A Helical Minibinder for a DUF3127 Domain-Containing Protein

A tryptophan on one of the target's strands offered a binder a broad aromatic face, with nonpolar, polar and charged side chains on the surrounding strands and loops. The target was a DUF3127 domain-containing protein, possibly one domain of a larger chain, and the binder was a helical protein of 65 residues. All structures and binding outcomes described here were predicted by computation, and none was measured.

Target sequence: MDLVLNCKVKKVGQLQTGTSKAGNPWQKRNLLVEEIGSMYAKEVYFYVMGNLCDLQLKEGDTITAHLEIRAREYQGKYYNEVGCFKIDMPQLAQAPAPAPSPAPAQPERRDDLPF

Starting binder: SEEAIEAYVMKVDSPGMAQLYSYFYFLDKGVSNERIERLLERLERVSTKEEVRRVLREFMRELLQ

Predicted complex (target, then binder):
């Protein structure tokens, strides 16, 4: 299911990094956003991974986020995983080309994947 | 192997799930970040389960070569 959310960035989380089982670096970043066009402001929290982490998003930026929501079970309890796999920035169609720089790899567990 | 390819492909049931799961899955298999990001770009352009599965099969068979 492709959930499409027009939203404003409220908080940009710190970049999370680590190494895969094969030694490749990974990156992930959490975002807090607020839905645009709602009479009652609704906040949504999700993550981006890979090159999407290199977008230089700032508080107040308007984006269209494409989300996937999956139920996950851990130790008999269910929670929702919310991941963002695509971001469109239509108000910034010529969006500044952020200089993608690989974050320095830091040892960090990567233990929130279902596989 | 072809068995491993089909096992993965059959778990993927949406374009979004394909992109989110493939990033970490192929990193754990040792595929370079550059190749994985190219796969994610291809997956971004398709919208059906069959198209997603075709792209994944093609990519994984390329890895076997």
């Amino acid at each position: 299911m492709d959930l499409v959310l027009n939203c404003k960035v409220k908080k940009v989380g710190q970049l999370q990094t680590g190494t895969s089982k094969a030694g490749n670096p990974w990156q992930k970043r959490n975002l807090l956003v607020e839905e645009i066009g709602s009479m009652y402001a609704k906040e949504v929290y999700f993550y981006v991974m890979g090159n999407l982490c290199d977008l230089q998003l700032k508080e107040g930026d308007t984006i269209t986020a494409h989300l996937e929501i999956r139920a996950r079970e851990y130790q008999g309890k269910y929670y929702n995983e919310v991941g963002c796999f695509k971001i469109d920035m239509p108000q910034l169609a010529q969006a500044p080309a952020p200089a993608p720089s690989p974050a320095p790899a830091q040892p960090e567990r990567r233990d929130d994947l279902p596989f | 192997s072809e068995e491993a390819i089909e096992a993965y492909v059959m778990k993927v049931d949406s374009p979004g799930m394909a992109q989110l799961y493939s990033y970490f899955y192929f990193l754990d298999k040792g595929v370079s970040n550059e190749r994985i990001e190219r796969l994610l770009e291809r997956l971004e352009r398709v919208s059906t389960k069959e198209e997603v599965r075709r792209v994944l099969r093609e990519f994984m068979r390329e890895l076997l070569q």

The binder's second helix lay across the target's Trp26, Tyr47, Met49 and Phe85, while its third helix reached Pro25, Asn51 and Lys86. Each variant was made from, and compared with, the best design so far, called the reference. Mutated residues always belong to the binder, and their contact partners to the target.

1. The first variant carried Q19M, in helix 2, where Gln19 had rested against the target's Phe85. Owing to this mutation, the predicted complex strengthened, and the variant became the reference. Methionine kept the contact, probably suiting the aromatic ring better than a polar amide did. Elsewhere, binder Tyr21 gained a hydrogen bond and packing with Arg70, and binder Glu44 formed a salt bridge with Lys86.

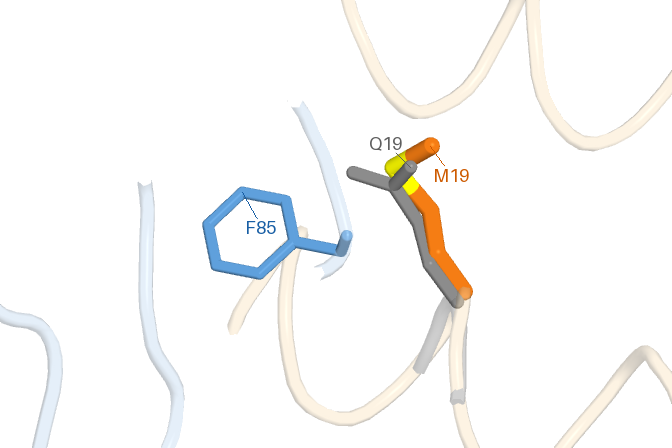
Q19M beside target Phe85, with the old side chain in gray, the new one in orange and target residues in blue. Dashes in these pictures mark polar contacts in a single prediction; the discussion ignores those that don't recur across predictions.

2. V12I, M17W and L27F were made together. Val12, in a loop, had no lasting partner; Met17 touched Glu68; and Leu27 lay against Asn24 and Trp26, with a backbone hydrogen bond to Ser20. With these mutations in place, predicted binding fell sharply. No reliable bound arrangement emerged. The larger aromatic side chains may have crowded the interface, but their effects could not be separated.

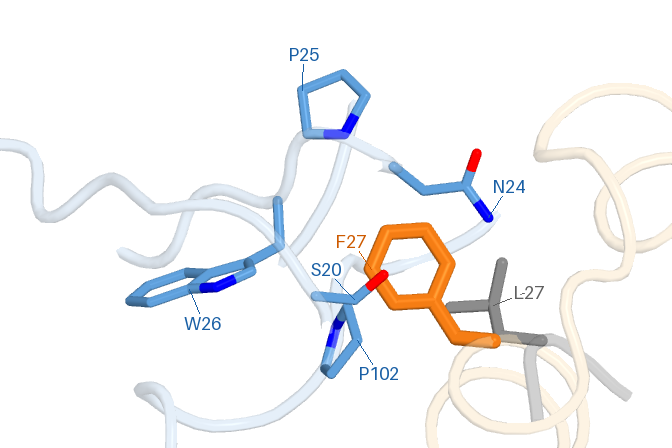
L27F near target Ser20, Asn24, Pro25 and Trp26.

3. The next variant combined M17R, Y21E and E37Q. Met17 had touched Glu68, Tyr21 had contacted Arg70 and Pro114, and Glu37, in helix 3, had hydrogen-bonded to Asn51. The mutations rendered the binder more potent in predicted binding, and all were carried forward. Arg17 formed a salt bridge with Glu68, despite lying close to the positive Arg70, while Glu21 paired with Arg70 itself. Gln37 retained a hydrogen bond to Asn51. Complementary charges plausibly explained the gain, although no mutation was tested alone.

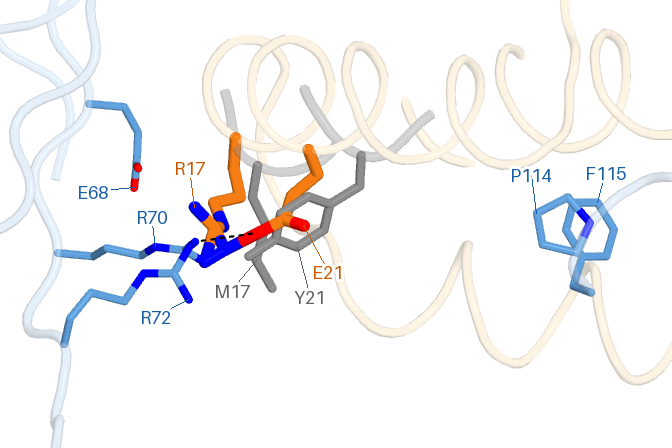
M17R and Y21E near target Glu68, Arg70 and Arg72.

4. M19F put an aromatic ring in place of the methionine that met Phe85. Introduced into the reference, it produced a large loss in predicted binding. Phe19 reached Leu52 as well as Phe85, but binder Glu44 lost both its packing and its salt bridge with Lys86. The rigid ring may have fitted only at the expense of that neighboring interaction.

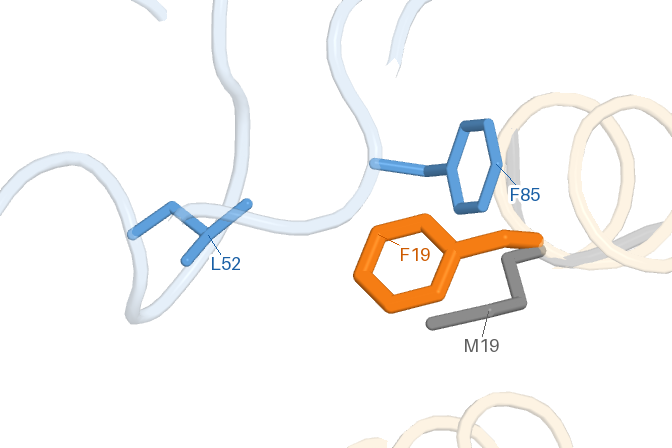
M19F beside target Leu52 and Phe85.

5. L20N, K29V and L64Q came next. Leu20 sat among Tyr47, Met49, Gly83 and Phe85, whereas Lys29 only grazed Ala22 and Leu64, in helix 4, had no regular partner. Put simply, this binder was predicted to stick far less tightly. Asn20 made hydrogen bonds to Glu68 and, through the backbone, Arg110, but left both aromatic rings. Binder Asp28 gained a salt bridge with Arg109, while Glu44 lost its bridge to Lys86. A polar amide in a largely nonpolar patch was the likeliest cause, though not an isolated one.

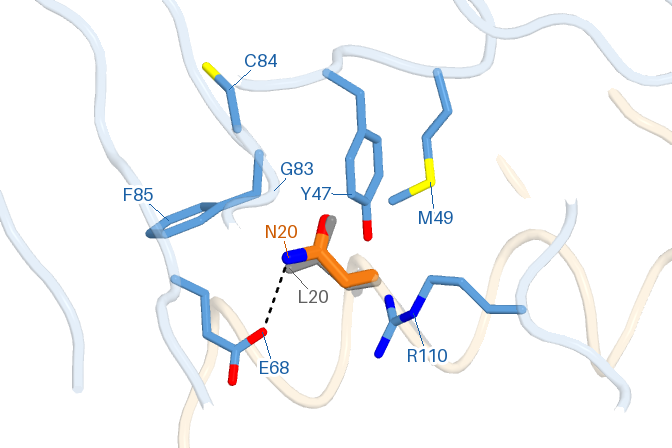
L20N among target Tyr47, Met49, Glu68, Gly83 and Phe85.

6. R17K, L20K and F24M altered one face of helix 2. Arg17 had paired with Glu68, Leu20 had occupied the nonpolar patch, and Phe24 had leaned on Trp26 and Met49. Owing to these mutations, the modelled complex weakened greatly, and the binder could not be placed with confidence. Burying a lysine at position 20 would be costly, but the other changes may also have contributed.

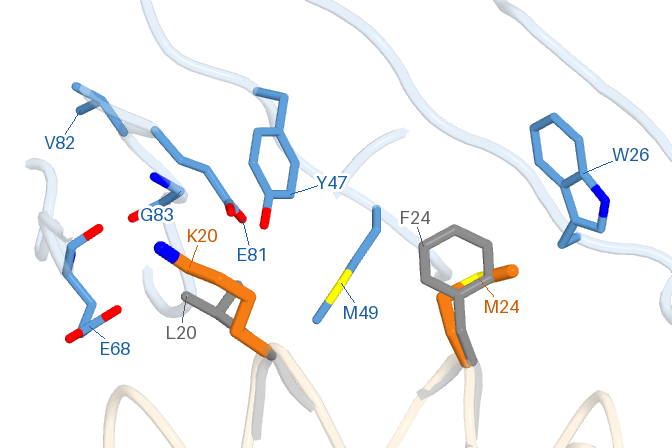
L20K and F24M, overlaid on the reference pose, near target Trp26, Tyr47, Met49 and Glu68.

7. R17L, K29A and Q37L replaced Arg17, the partner of Glu68; Lys29, at the fringe near Ala22; and Gln37, hydrogen-bonded to Asn51. With these in place, predicted binding fell. Leu17 scarcely reached Glu68 or Arg70, Ala29 remained peripheral, and Leu37 touched Asn51 without a hydrogen bond. The loss of polar pairing at either site could have accounted for the decline.

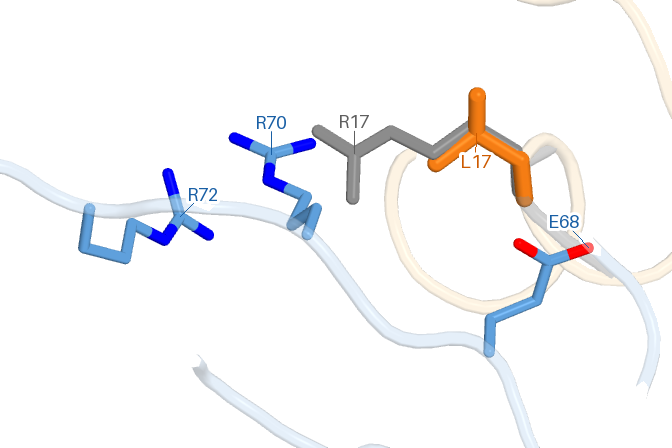
R17L near target Glu68, Arg70 and Arg72.

8. N33F changed a helix 3 residue that hydrogen-bonded to the backbone of Pro25. It rendered the binder less potent in predicted binding. Phe33 lay against Asn51 instead, and this contact apparently did not repay the loss of a hydrogen bond that a phenyl ring cannot make.

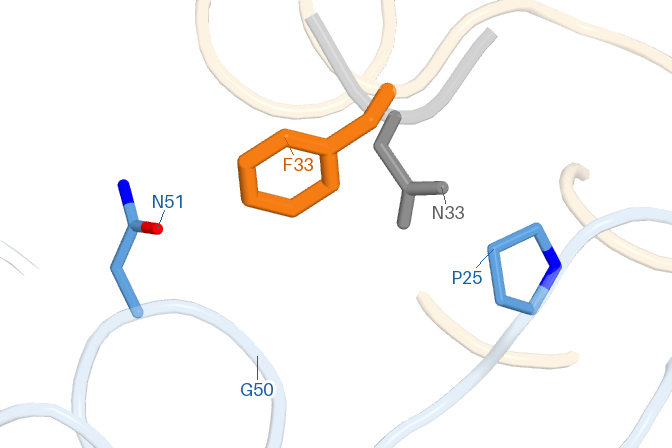
N33F near target Pro25, Gly50 and Asn51.

9. R17Y, M19D and E34I replaced the arginine paired with Glu68, the methionine against Phe85 and a helix 3 glutamate with no persistent contact. Introduced into the reference, they produced a large predicted loss, leaving no dependable model of the complex. Removing a salt bridge and setting a carboxylate beside a phenyl ring were both plausible causes.

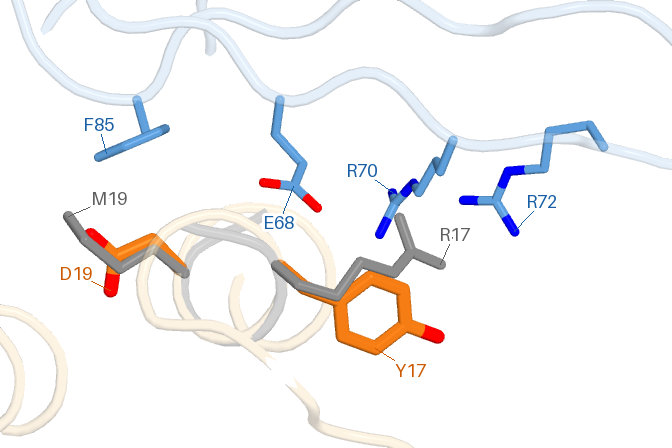
R17Y and M19D near target Glu68, Arg70, Arg72 and Phe85.

10. V12F enlarged a loop residue that had no sustained contact with the target. Put simply, it made the binder stick more tightly in the prediction, and this variant became the reference. Phe12 had no regular target partner either, so the contacts did not explain the gain. An effect on the binder's own packing was possible.

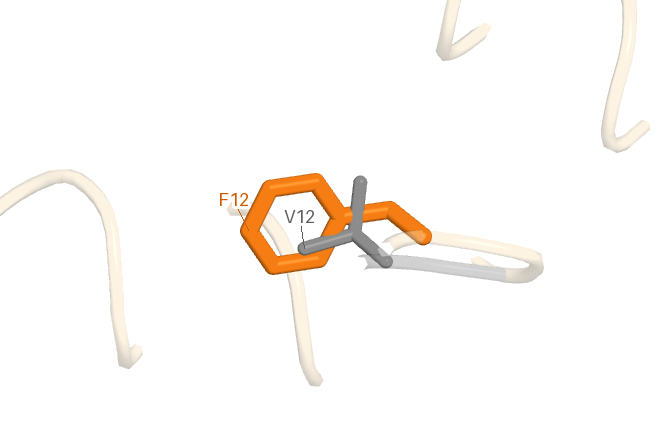
V12F, with no target residue close enough to be drawn.

11. S14N changed a serine in the same loop, which just brushed Asp2. The predicted complex stayed about as strong as before, and the mutation was not kept. Asn14 lightly touched Asp2 and Glu68, and binder Phe24 gained a contact with Arg109. Position 14 seemed too peripheral for this modest change to matter.

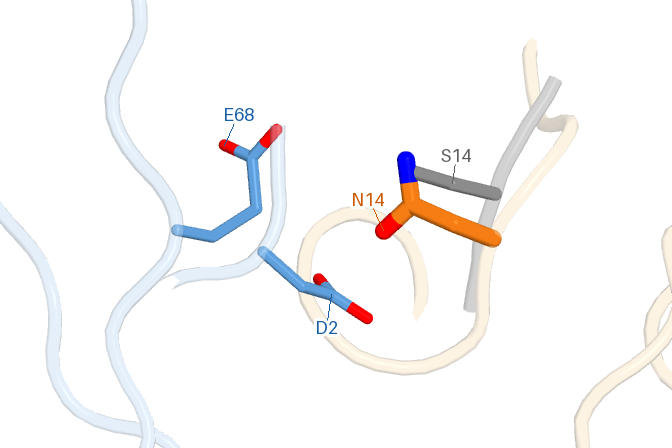
S14N near target Asp2 and Glu68.

12. M19F was tried again, now alongside Phe12, replacing the methionine against Phe85. With it in place, predicted binding fell. The ring again met Leu52 and Phe85, and the salt bridge from binder Glu44 to Lys86 again disappeared, although binder Gln37 gained a hydrogen bond to the Asn51 backbone. The repetition supported the inference that a ring here disturbed the neighboring charge pair.

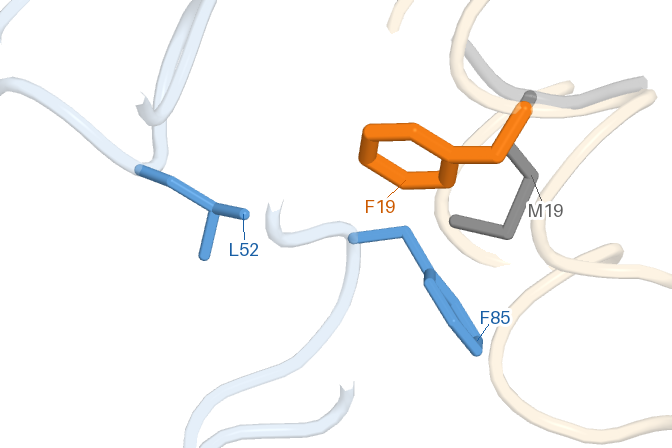
M19F in the Phe12 background, beside target Leu52 and Phe85.

13. M19I, Y23K and F24L were combined. Met19 touched Phe85 and Phe24 touched Trp26, while Tyr23 lay against Trp26, Met49 and Gly50 and hydrogen-bonded to the Gln27 backbone. The mutations rendered the binder far less potent in predicted binding. Ile19 and Leu24 kept their partners, but Lys23 held only Met49, through packing and a hydrogen bond to its backbone. The binder moved, and its Leu20, Asn33 and Glu44 lost contacts with Met49, Pro25 and Lys86, respectively. Removal of the tyrosine was the chief suspect, though it was never tested alone.

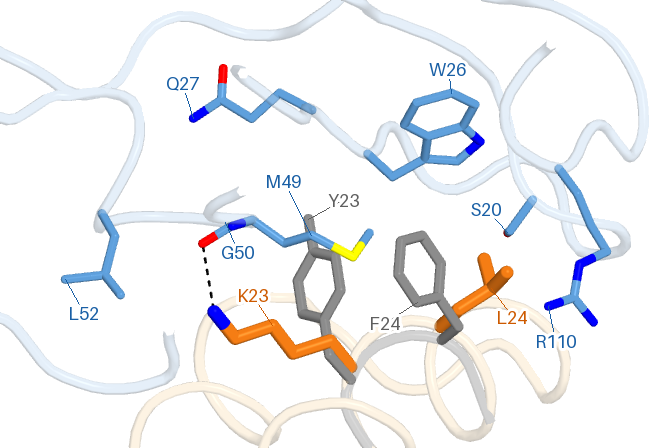
Y23K and F24L near target Trp26, Gln27, Met49 and Gly50.

14. L20M replaced the leucine nestled among Tyr47, Met49, Glu68, Gly83 and Phe85. Introduced into the reference, it produced a loss in predicted binding. Met20 kept these partners except Glu68. Nonpolar character alone was apparently insufficient, and the unbranched, flexible chain may have filled the space less well.

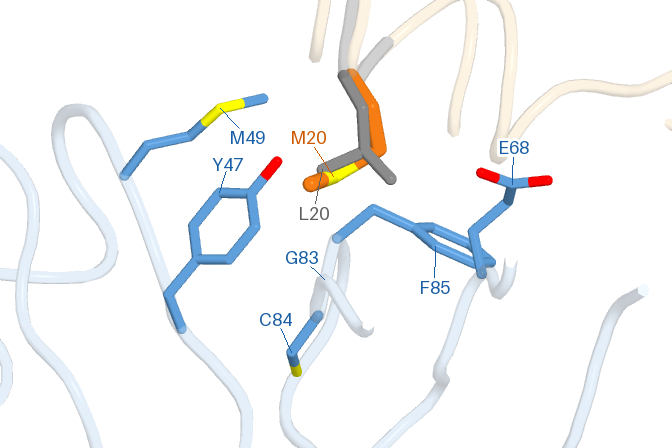
L20M among target Tyr47, Met49, Glu68, Gly83 and Phe85.

15. E21W, F24W and D28R replaced Glu21, paired with Arg70; Phe24, against Trp26; and Asp28, which touched Lys21 and hydrogen-bonded to its backbone. Put simply, the variant was predicted to stick less tightly. Trp24 reached Trp26, Lys28, Tyr47 and Met49, with a hydrogen bond to Tyr47. However, Trp21 merely rested on Arg70, and Arg28 only skimmed Ala22. Binder Leu20 lost Tyr47, and Leu27 traded its backbone hydrogen bond to Asn24 for packing against Ser20. The added aromatic surface seemingly failed to offset the lost interactions.

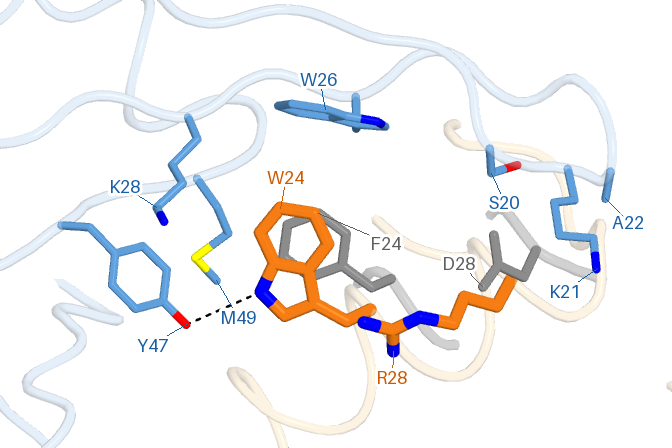
F24W and D28R near target Lys21, Ala22, Trp26, Tyr47 and Met49.

16. L20I substituted an isomer for the leucine in the patch around Tyr47, Met49 and Phe85. Owing to this mutation, the predicted complex weakened. Ile20 no longer reached Tyr47, the binder changed position, and its Phe24 came away from Trp26. Branching closer to the backbone probably gave the wrong shape, reinforcing the suggestion that this site preferred leucine specifically.

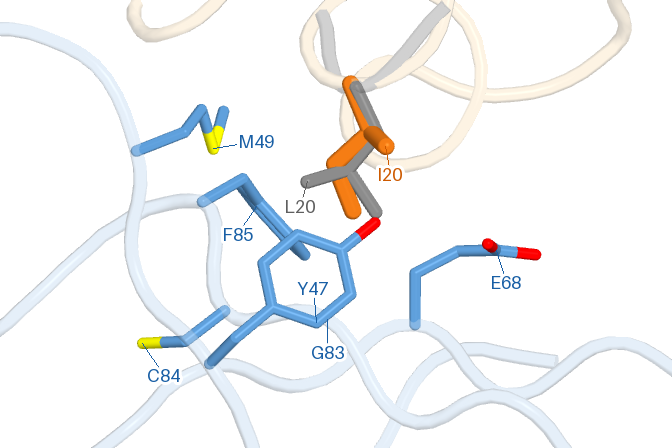
L20I among target Tyr47, Met49, Glu68, Gly83 and Phe85.

17. D28K reversed the charge of the aspartate that engaged Lys21 and its backbone. With it in place, predicted binding fell steeply. The new lysine touched Leu113 instead, and binder Phe24 lost Trp26. A lysine side chain cannot accept a hydrogen bond from a backbone amide as aspartate can, and the target's Lys21 may also have repelled it.

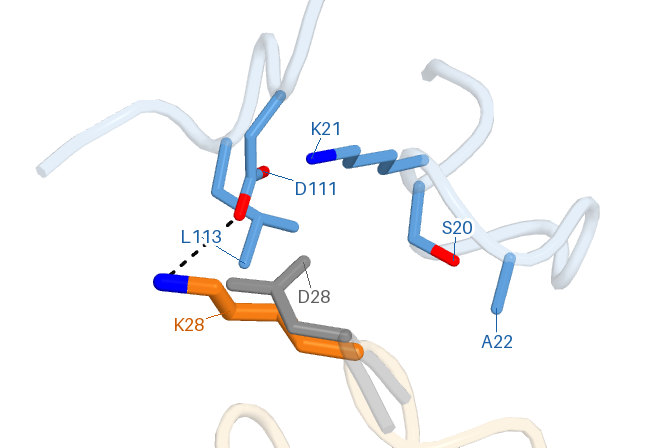
D28K near target Ser20, Lys21, Ala22 and Leu113.

18. L27V shortened a residue that lay against Asn24 and Trp26 and made backbone hydrogen bonds to Ser20 and Asn24. It rendered the binder neither more nor less potent in predicted binding, and leucine was retained. Val27 preserved the packing and the bond to Ser20, which may have sufficed. The bond to Asn24 was lost, as were binder Asp28's contacts with Lys21, so these were not indispensable in every setting.

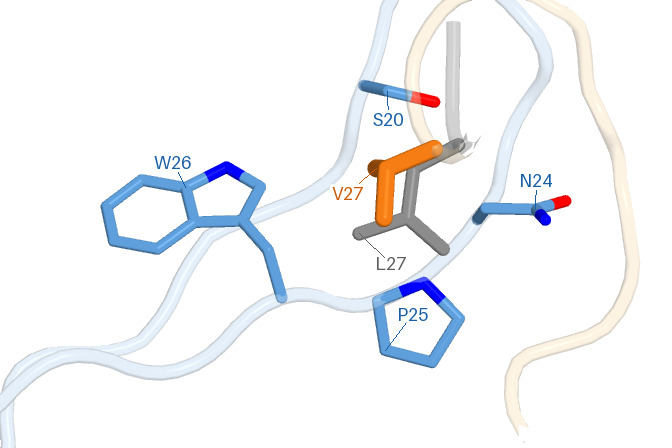
L27V near target Ser20, Asn24, Pro25 and Trp26.

19. D28L placed a nonpolar side chain of similar size where aspartate had hydrogen-bonded to the Lys21 backbone. Introduced into the reference, it produced a large loss in predicted binding, with no trustworthy placement of the binder. Charge repulsion could not explain this result. Taken with the lysine and arginine variants, it suggested a preference for a short, acidic side chain, although variant 18 showed that the hydrogen bond was probably not the whole explanation.

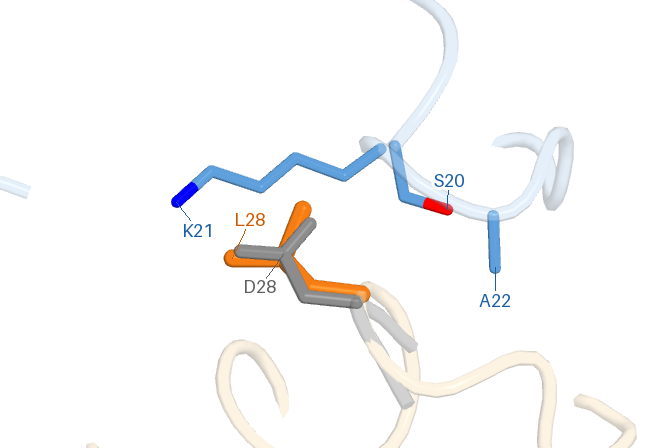
D28L, overlaid on the reference pose, near target Ser20, Lys21 and Ala22.

The best design overall was variant 10, carrying V12F, M17R, Q19M, Y21E and E37Q. Its interface was modelled with confidence, and its predicted binding was far better than that of the starting design.

Final binder: SEEAIEAYVMKFDSPGRAMLESYFYFLDKGVSNERIQRLLERLERVSTKEEVRRVLREFMRELLQ

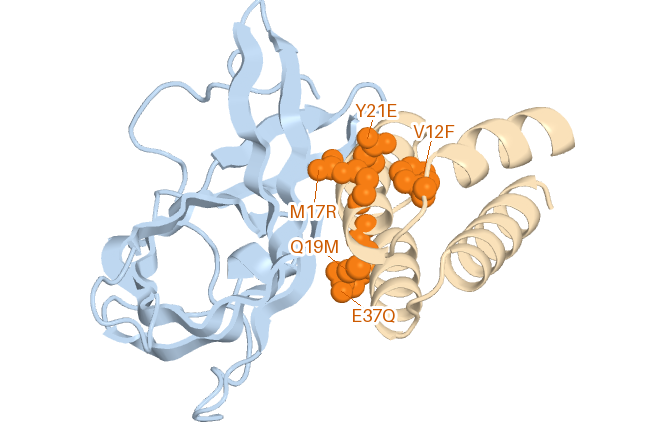
The final complex, with the target in pale blue, the binder in pale orange and side chains that differ from the start as orange spheres.

For this target, the predictions favored a closely fitted nonpolar center on helix 2. Binder position 20 was best served by leucine among Tyr47, Met49 and Phe85, and position 19 by a flexible methionine against Phe85. Tyr23 and Phe24 covered the target's Trp26, though they were changed only in combinations, and position 27 accepted either leucine or valine.

Around that center, the predictions favored matched polar partners: binder Arg17 with the target's Glu68 and Glu81, Glu21 with Arg70, Asp28 with Lys21, Asn33 with the Pro25 backbone, Gln37 with Asn51, and Glu44 with Lys86. Phenylalanine at binder position 12 also helped, for no reason visible at the interface. The predictions argued against phenylalanine at positions 19 and 33, against even conservative replacements of Leu20, and against basic or nonpolar side chains at position 28.